The starting design was a helical minibinder of 90 residues, modelled against a Mor transcription activator domain-containing protein from Roseobacteraceae.

Target sequence: MSHLPDNPTPDRPPAPEARPAIRYPRHPAHLDPYIEVLGPELAVSFLVMFGGAPLYFPDDPMGRSSAEHLIGAVRLRELGQRMPSNRVAIPMPKNWLIRALHAEGLSMPQICRTLKTSHSNVKRTLREARQGRYDD

Starting binder sequence: SFAEMVEELKEVMREQYKFIDDAPGLLALIFDVPNIYNRYDLGEEDIEDSGLSEEDAKKLLEYLSELEDSYSFEEQKEYLKKIHKIVEKV

A model of the two together, with the target as the first chain:
């Protein structure tokens, strides 16, 4: 599938069926629609790809968007029903994504590249998680 | 810069804060405000002259961080109100 978004496939490994179930960190309230509709694994992929960008949520998806290719028409429609409008700025929840990618087994350099964020930011967030800030 | 982040927050609040008591309006603010904060990626070491006192600038960063990490919409709404109160000073 050669028409993926401009950013090539991230370094993030897929979660193979043979791996133990990943315990995802507690998410903030505004991520409820994404987690509930997509599940945490697909929500991480979605937020990494579209976070911080506006996205259009059509009433009747026609196979024309990268979002539909990633999550499918059924989930795209369901997610759109939870959105405040049909064009929405997708959250980029850096603190939660750092912790989620770490739980998936990504290294600190992989997390930095995936989220385009600093080593200092990743280190601080993971330290605060160990210290109990996020109730993970 | 810190001053640019404050101006962007002020503009978003000017346009959207009046809808904070409506569920879609609240959700739109909760998506937009943390996105601004995360795009600038600033901490206390980045505080500069923005028209805010140093104390208000520190509170702003605290409230932005708490907004992003909150587990209830009620808490997020309260942090948005606190953020609005600070940025409207300038």
């Amino acid at each position: 599938m050669s028409h993926l978004p401009d950013n090539p496939t991230p370094d993030r490994p897929p979660a193979p069926e043979a791996r133990p179930a990943i315990r995802y960190p507690r998410h903030p309230a505004h991520l409820d629609p994404y987690i509930e509709v997509l599940g945490p694994e697909l929500a991480v992929s979605f937020l990494v790809m579209f976070g911080g960008a506006p996205l259009y949520f059509p009433d009747d998806p026609m196979g024309r968007s990268s979002a539909e290719h990633l999550i499918g028409a059924v989930r795209l429609r369901e997610l759109g029903q939870r959105m405040p409008s049909n064009r929405v700025a997708i959250p980029m929840p850096k603190n939660w994504l750092i912790r989620a990618l770490h739980a998936e087994g990504l290294s600190m350099p992989q997390i930095c590249r995936t989220l385009k964020t600093s080593h200092s930011n990743v280190k601080r967030t993971l330290r605060e998680a160990r210290q109990g800030r996020y109730d993970d | 810069s810190f001053a640019e982040m404050v101006e962007e927050l002020k503009e978003v609040m000017r346009e959207q804060y009046k809808f904070i008591d409506d569920a879609p309006g609240l959700l739109a603010l909760i998506f937009d405000v943390p996105n601004i904060y995360n795009r600038y990626d600033l901490g206390e070491e980045d505080i500069e002259d923005s028209g805010l006192s140093e104390e208000d600038a520190k509170k702003l960063l605290e409230y932005l961080s708490e907004l992003e990490d909150s587990y209830s919409f009620e808490e997020q709404k309260e942090y948005l109100k606190k953020i609005h109160k600070i940025v409207e000073k300038v």

The binder's second helix lay against the target's His30, Pro84 and the stretch from Val88 to Lys94. Its third helix reached the target's Asn95, Arg133 and Tyr134, while the following loop and fourth helix covered target residues Arg26 to His30. All structures and binding outcomes here were computed, and none was measured.

Each candidate carried one binder mutation and was compared with the template, meaning the best design up to that point. The first was D69E. The binder's Asp69 formed a salt bridge with the target's Arg133, hydrogen-bonded to Asn95 and touched Tyr134. The modelled interface deteriorated. Glutamate kept Tyr134 but paired with the target's Arg99 instead, and the binder's Glu68 lost its hydrogen bonds to the target backbone. The longer side chain probably carried the charge beyond its original partners.

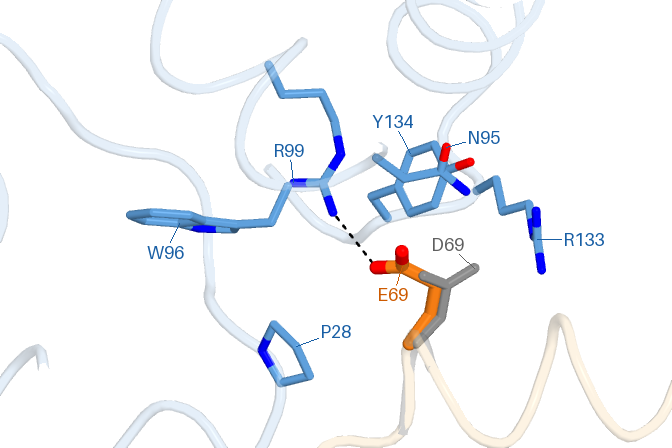
D69E, with the old side chain in gray, the new one in orange and target residues, including Asn95, Arg99, Arg133 and Tyr134, in blue. Here and below, any dashes link polar atoms that lie close in one sampled model; a bond that most other predictions lack is treated as absent in the text.

N38Q lengthened an amide in the second helix. Asn38 hydrogen-bonded to the backbone of the target's Met92, and it lay against Lys94, bonding to it through its own backbone. Predicted affinity fell. Glutamine still touched Lys94 but made neither hydrogen bond, suggesting that in this template the extra length cost polar contacts without replacing them.

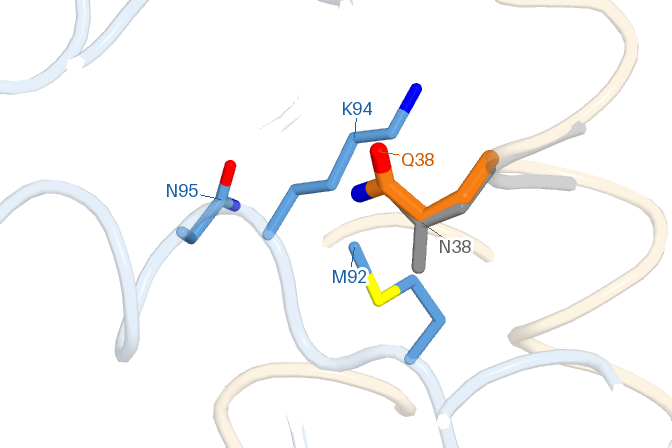
N38Q beside the target's Met92, Lys94 and Asn95.

F73Y added a hydroxyl to a ring in the fourth helix that rested on the target's Ala29 and His30. This was predicted to weaken binding. Tyrosine touched the same residues, so the contacts do not explain the loss.

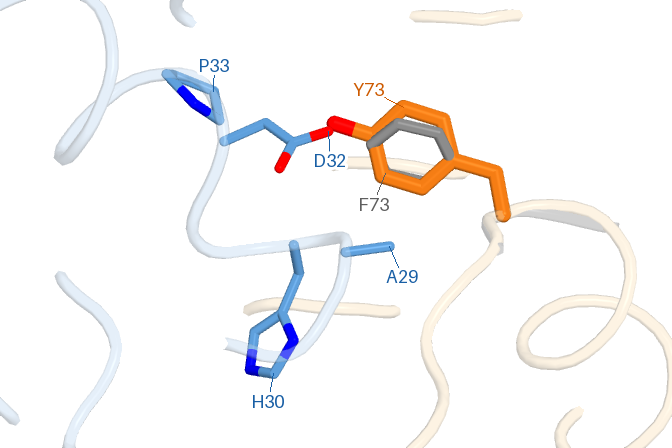
F73Y with the target's Ala29, His30, Asp32 and Pro33.

S70A changed a loop serine whose backbone hydrogen-bonded to that of the target's Ala29. The candidate was less likely to bind, by the model. The bond survived, leaving no explanation in the contacts, although the serine hydroxyl may have helped shape the binder's loop.

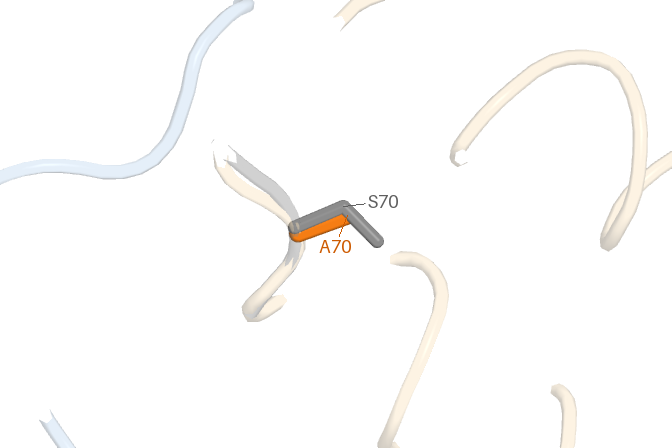
S70A, with no target residue near enough to be drawn.

In the fourth helix, Q76M replaced a glutamine that hydrogen-bonded to the target's His30. Predicted affinity fell sharply. Methionine only grazed the histidine, and farther off the binder's Pro24 and Ala28 left the target's Pro84, while its Phe31 left Pro91. Losing the polar anchor may have let the second helix shift.

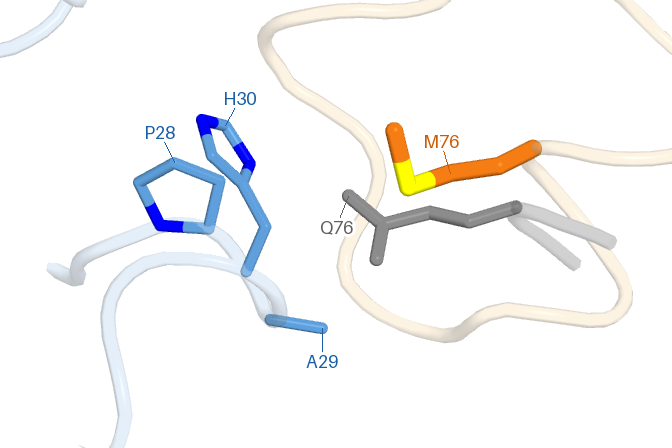
Q76M near the target's Pro28, Ala29 and His30.

F31M exchanged a ring in the second helix for a flexible chain. Phe31 sat among the target's His30, Tyr34, Met83, Val88 and Pro91. The mutation was predicted to diminish binding. Methionine retained only Tyr34 and Met83, and the binder's Tyr71 left Pro28 and moved its hydrogen bond from the backbone of the target's Tyr134 to that of Asp135. Giving up His30 and Pro91 was a plausible cause.

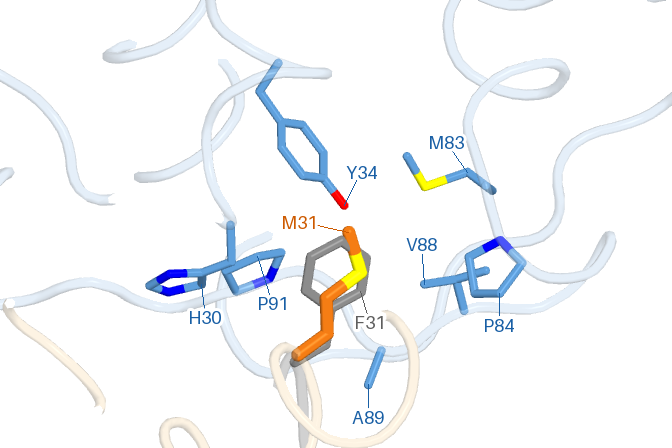
F31M among target residues including His30, Tyr34, Met83, Val88 and Pro91.

Q76A cut back the binder glutamine that bonded to the target's His30. The modelled interface deteriorated. Alanine made no lasting contact, and the binder's Ala28 left the target's Pro84, though its Ser65 gained a hydrogen bond to Asn95. Both replacements at position 76 had removed the bond to His30, which likely mattered, but methionine had cost more.

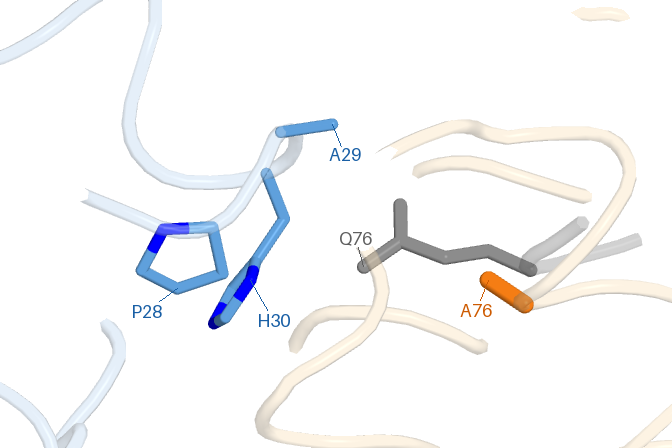
Q76A alongside the target's Pro28, Ala29 and His30.

F31I put a branched side chain in place of the ring that spanned the target's His30, Tyr34, Met83, Val88 and Pro91. It was predicted to strengthen binding and became the template. Isoleucine kept His30 and Pro91, which methionine had lost, and added Ala89. Elsewhere the binder's Asp41 gained the target's Thr117 and the backbone of Ser118, and its Ser65 bonded to Asn95. The binder's Pro24 and Ala28 left Pro84, and its Tyr71 released the backbone of Tyr134. A compact, stiff side chain may have let the binder settle into a better overall position.

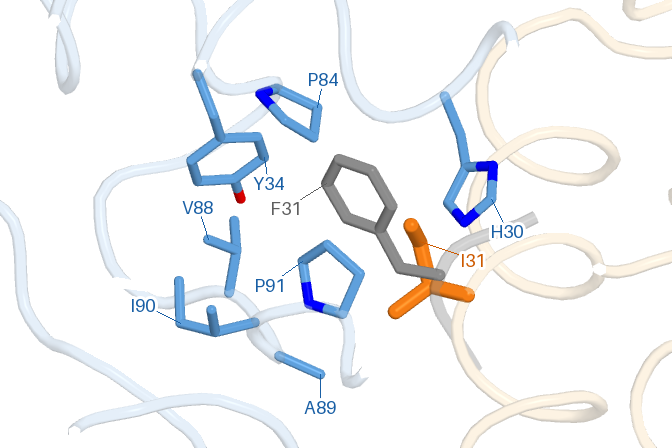
F31I with target residues including His30, Val88, Ala89 and Pro91.

Y71K changed the loop before the fourth helix. In the new template, Tyr71 lay against the target's Arg26, His27 and Asp135 and hydrogen-bonded to the Asp135 backbone. The candidate was far less likely to bind, by the model. Lysine kept Arg26 and His27 but lost Asp135, and the binder's Asp69 lost its salt bridge to Arg133 and its hydrogen bond to Tyr134. The tyrosine had probably helped hold the target's tail in place.

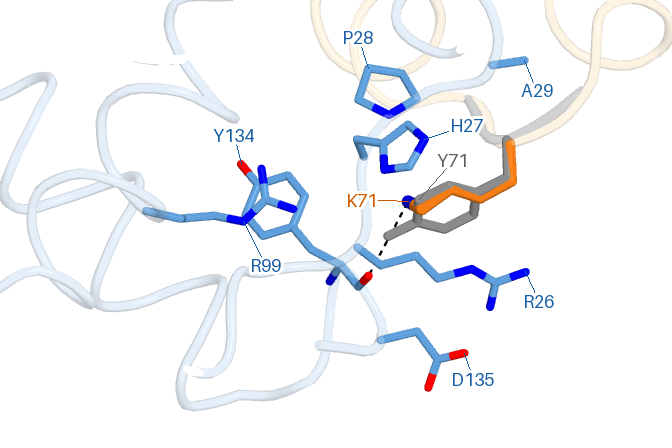
Y71K facing target residues including Arg26, His27, Tyr134 and Asp135.

Y71H tried a smaller ring in the same spot between the target's Arg26, His27 and Asp135. The modelled interface deteriorated markedly. Histidine touched and hydrogen-bonded to Arg26 alone, and the binder's Asp69 again lost its bond to Tyr134. The ring seemed too short to bridge the site.

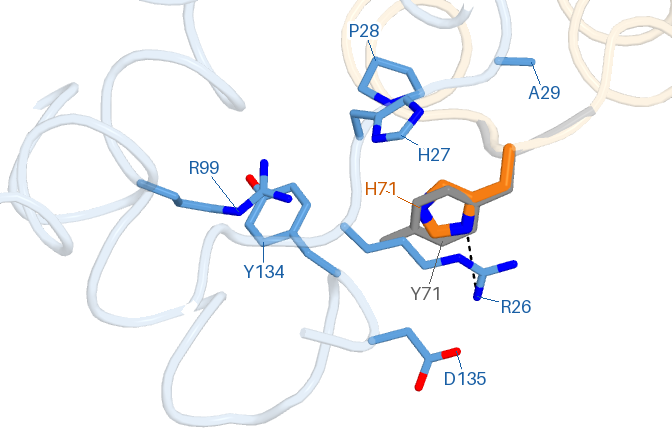
Y71H with the target's Arg26, His27, Tyr134, Asp135 and their neighbours.

D41Q altered the loop after the second helix. There Asp41 formed a salt bridge with the target's Lys94, lay against Thr117, and hydrogen-bonded to Thr117, Asn121 and the backbone of Ser118. Predicted affinity fell. Glutamine kept Thr117 and found the backbone of Lys116 but lost the rest, as might be expected of a longer, uncharged side chain.

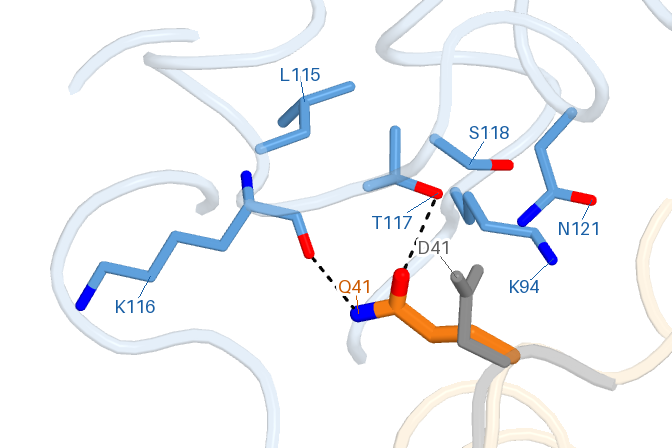
D41Q near target residues including Lys94, Lys116, Thr117, Ser118 and Asn121.

Y71L substituted a purely hydrophobic side chain for the tyrosine linking the target's Arg26 and His27 to Asp135. It was predicted to weaken binding greatly. Leucine touched only Arg26, apparently lacking the reach, and having no polar group to offer the Asp135 backbone.

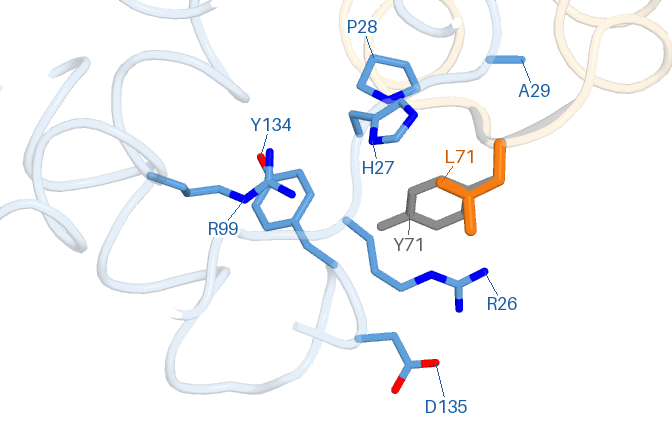
L71 replacing tyrosine (Y71L) beside target residues including Arg26, His27 and Asp135.

N38Q was then tried on the template carrying F31I, where Asn38 still bonded to the target's Met92 backbone and engaged Lys94. This time the modelled interface improved, and F31I+N38Q became the template. Glutamine again gave up Met92, but now it kept both its contact and its backbone hydrogen bond with Lys94 and added a hydrogen bond to the target's Asn95. The backgrounds differed only at binder position 31, so isoleucine may have placed the helix where the longer amide could be useful.

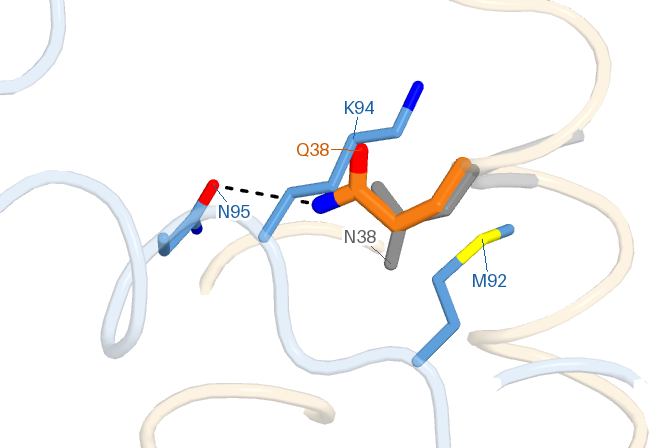
N38Q in the F31I background, with the target's Met92, Lys94 and Asn95.

D41N kept the size but removed the charge of the aspartate that engaged the target's Lys94, Thr117, Ser118 and Asn121. Predicted affinity dropped steeply. Asparagine held only Asn121. The binder's Gln38 and Ser65 lost their bonds to the target's Asn95 and its Ile31 left His30, although its Tyr71 regained Pro28 and the Tyr134 backbone. Since both amides had failed to replace the aspartate, its negative charge was probably important.

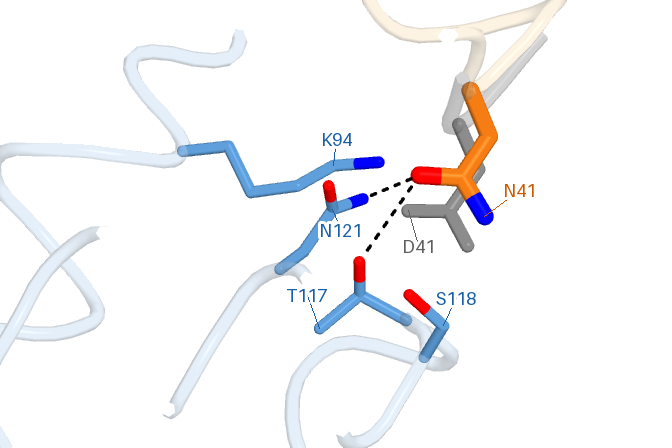
D41N with the target's Lys94, Thr117, Ser118 and Asn121.

Y71W enlarged the ring that touched the target's Arg26 and His27 and bonded to the Asp135 backbone. The mutation was predicted to diminish binding severely. Tryptophan contacted Arg26, Tyr134 and Asp135 but lost His27 and the hydrogen bond. Every replacement here had lost that bond, suggesting that the site needed a hydroxyl at the tip of a ring, beyond bulk alone.

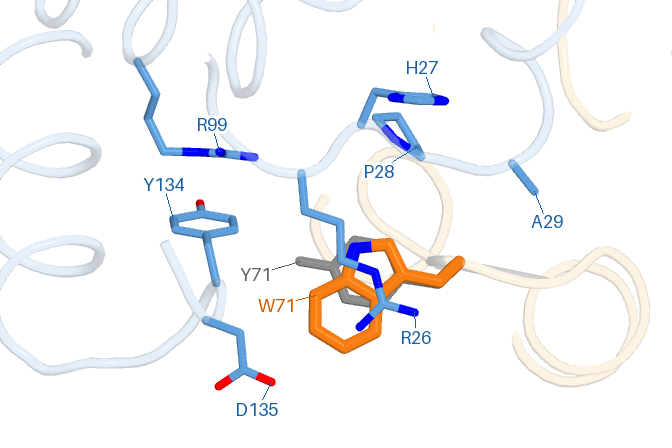
Y71W among target residues including Arg26, His27, Tyr134 and Asp135.

E68Q neutralized a glutamate in the third helix that lay against the target's Pro93 and Asn95 and hydrogen-bonded to the backbones of Lys94 and Asn95. The candidate was less likely to bind, by the model. Glutamine merely touched Asn95, and the binder's Gln38 lost its bond to that residue too. A carboxylate was probably the better acceptor for those backbone NH groups.

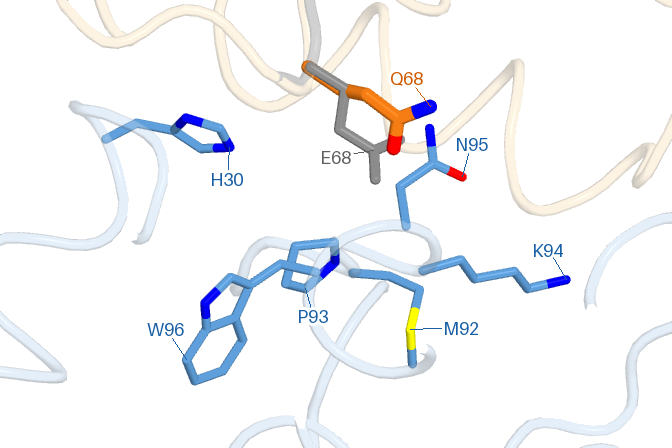
E68Q beside target residues including Pro93, Lys94 and Asn95.

The best design overall was therefore F31I+N38Q. It had a confidently modelled interface and was predicted to bind much more strongly than the starting design.

Final binder sequence: SFAEMVEELKEVMREQYKFIDDAPGLLALIIDVPNIYQRYDLGEEDIEDSGLSEEDAKKLLEYLSELEDSYSFEEQKEYLKKIHKIVEKV

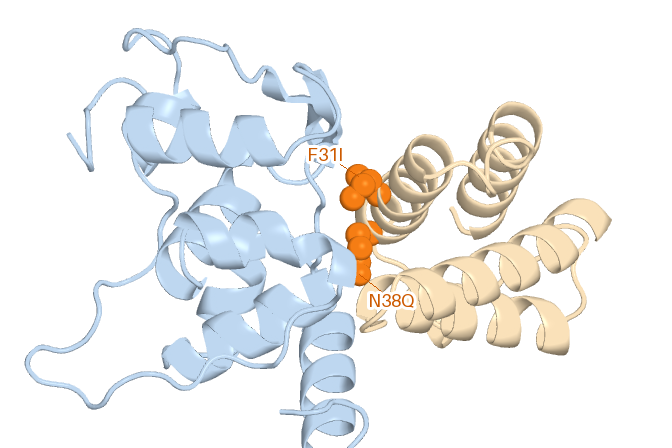
The whole final complex, with the target in pale blue, the binder in pale orange and the side chains at the mutated positions 31 and 38 as orange spheres.

For this target, the predictions favored a binder with a compact hydrophobic residue set within a precise polar network. Isoleucine suited binder position 31, against the target's His30, Ala89 and Pro91, and only alongside it was glutamine preferred at 38, reaching Asn95. Acids were favored at binder positions 41, 68 and 69: aspartate for the target's Lys94 and the Thr117 region, glutamate for the backbone of Lys94 and Asn95, and aspartate for Arg133. Binder position 71 called for tyrosine, bridging the target's Arg26 and His27 to its tail. Around the target's Ala29 and His30, the model preferred the binder's original Ser70, Phe73 and Gln76.

The predictions argued against neutralizing the acids at 41 and 68, lengthening the one at 69, putting methionine at 31 or a nonpolar residue at 76, and trading Tyr71 for any side chain tried. They also favored judging each mutation in its current background, since the same change could help in one and hurt in another.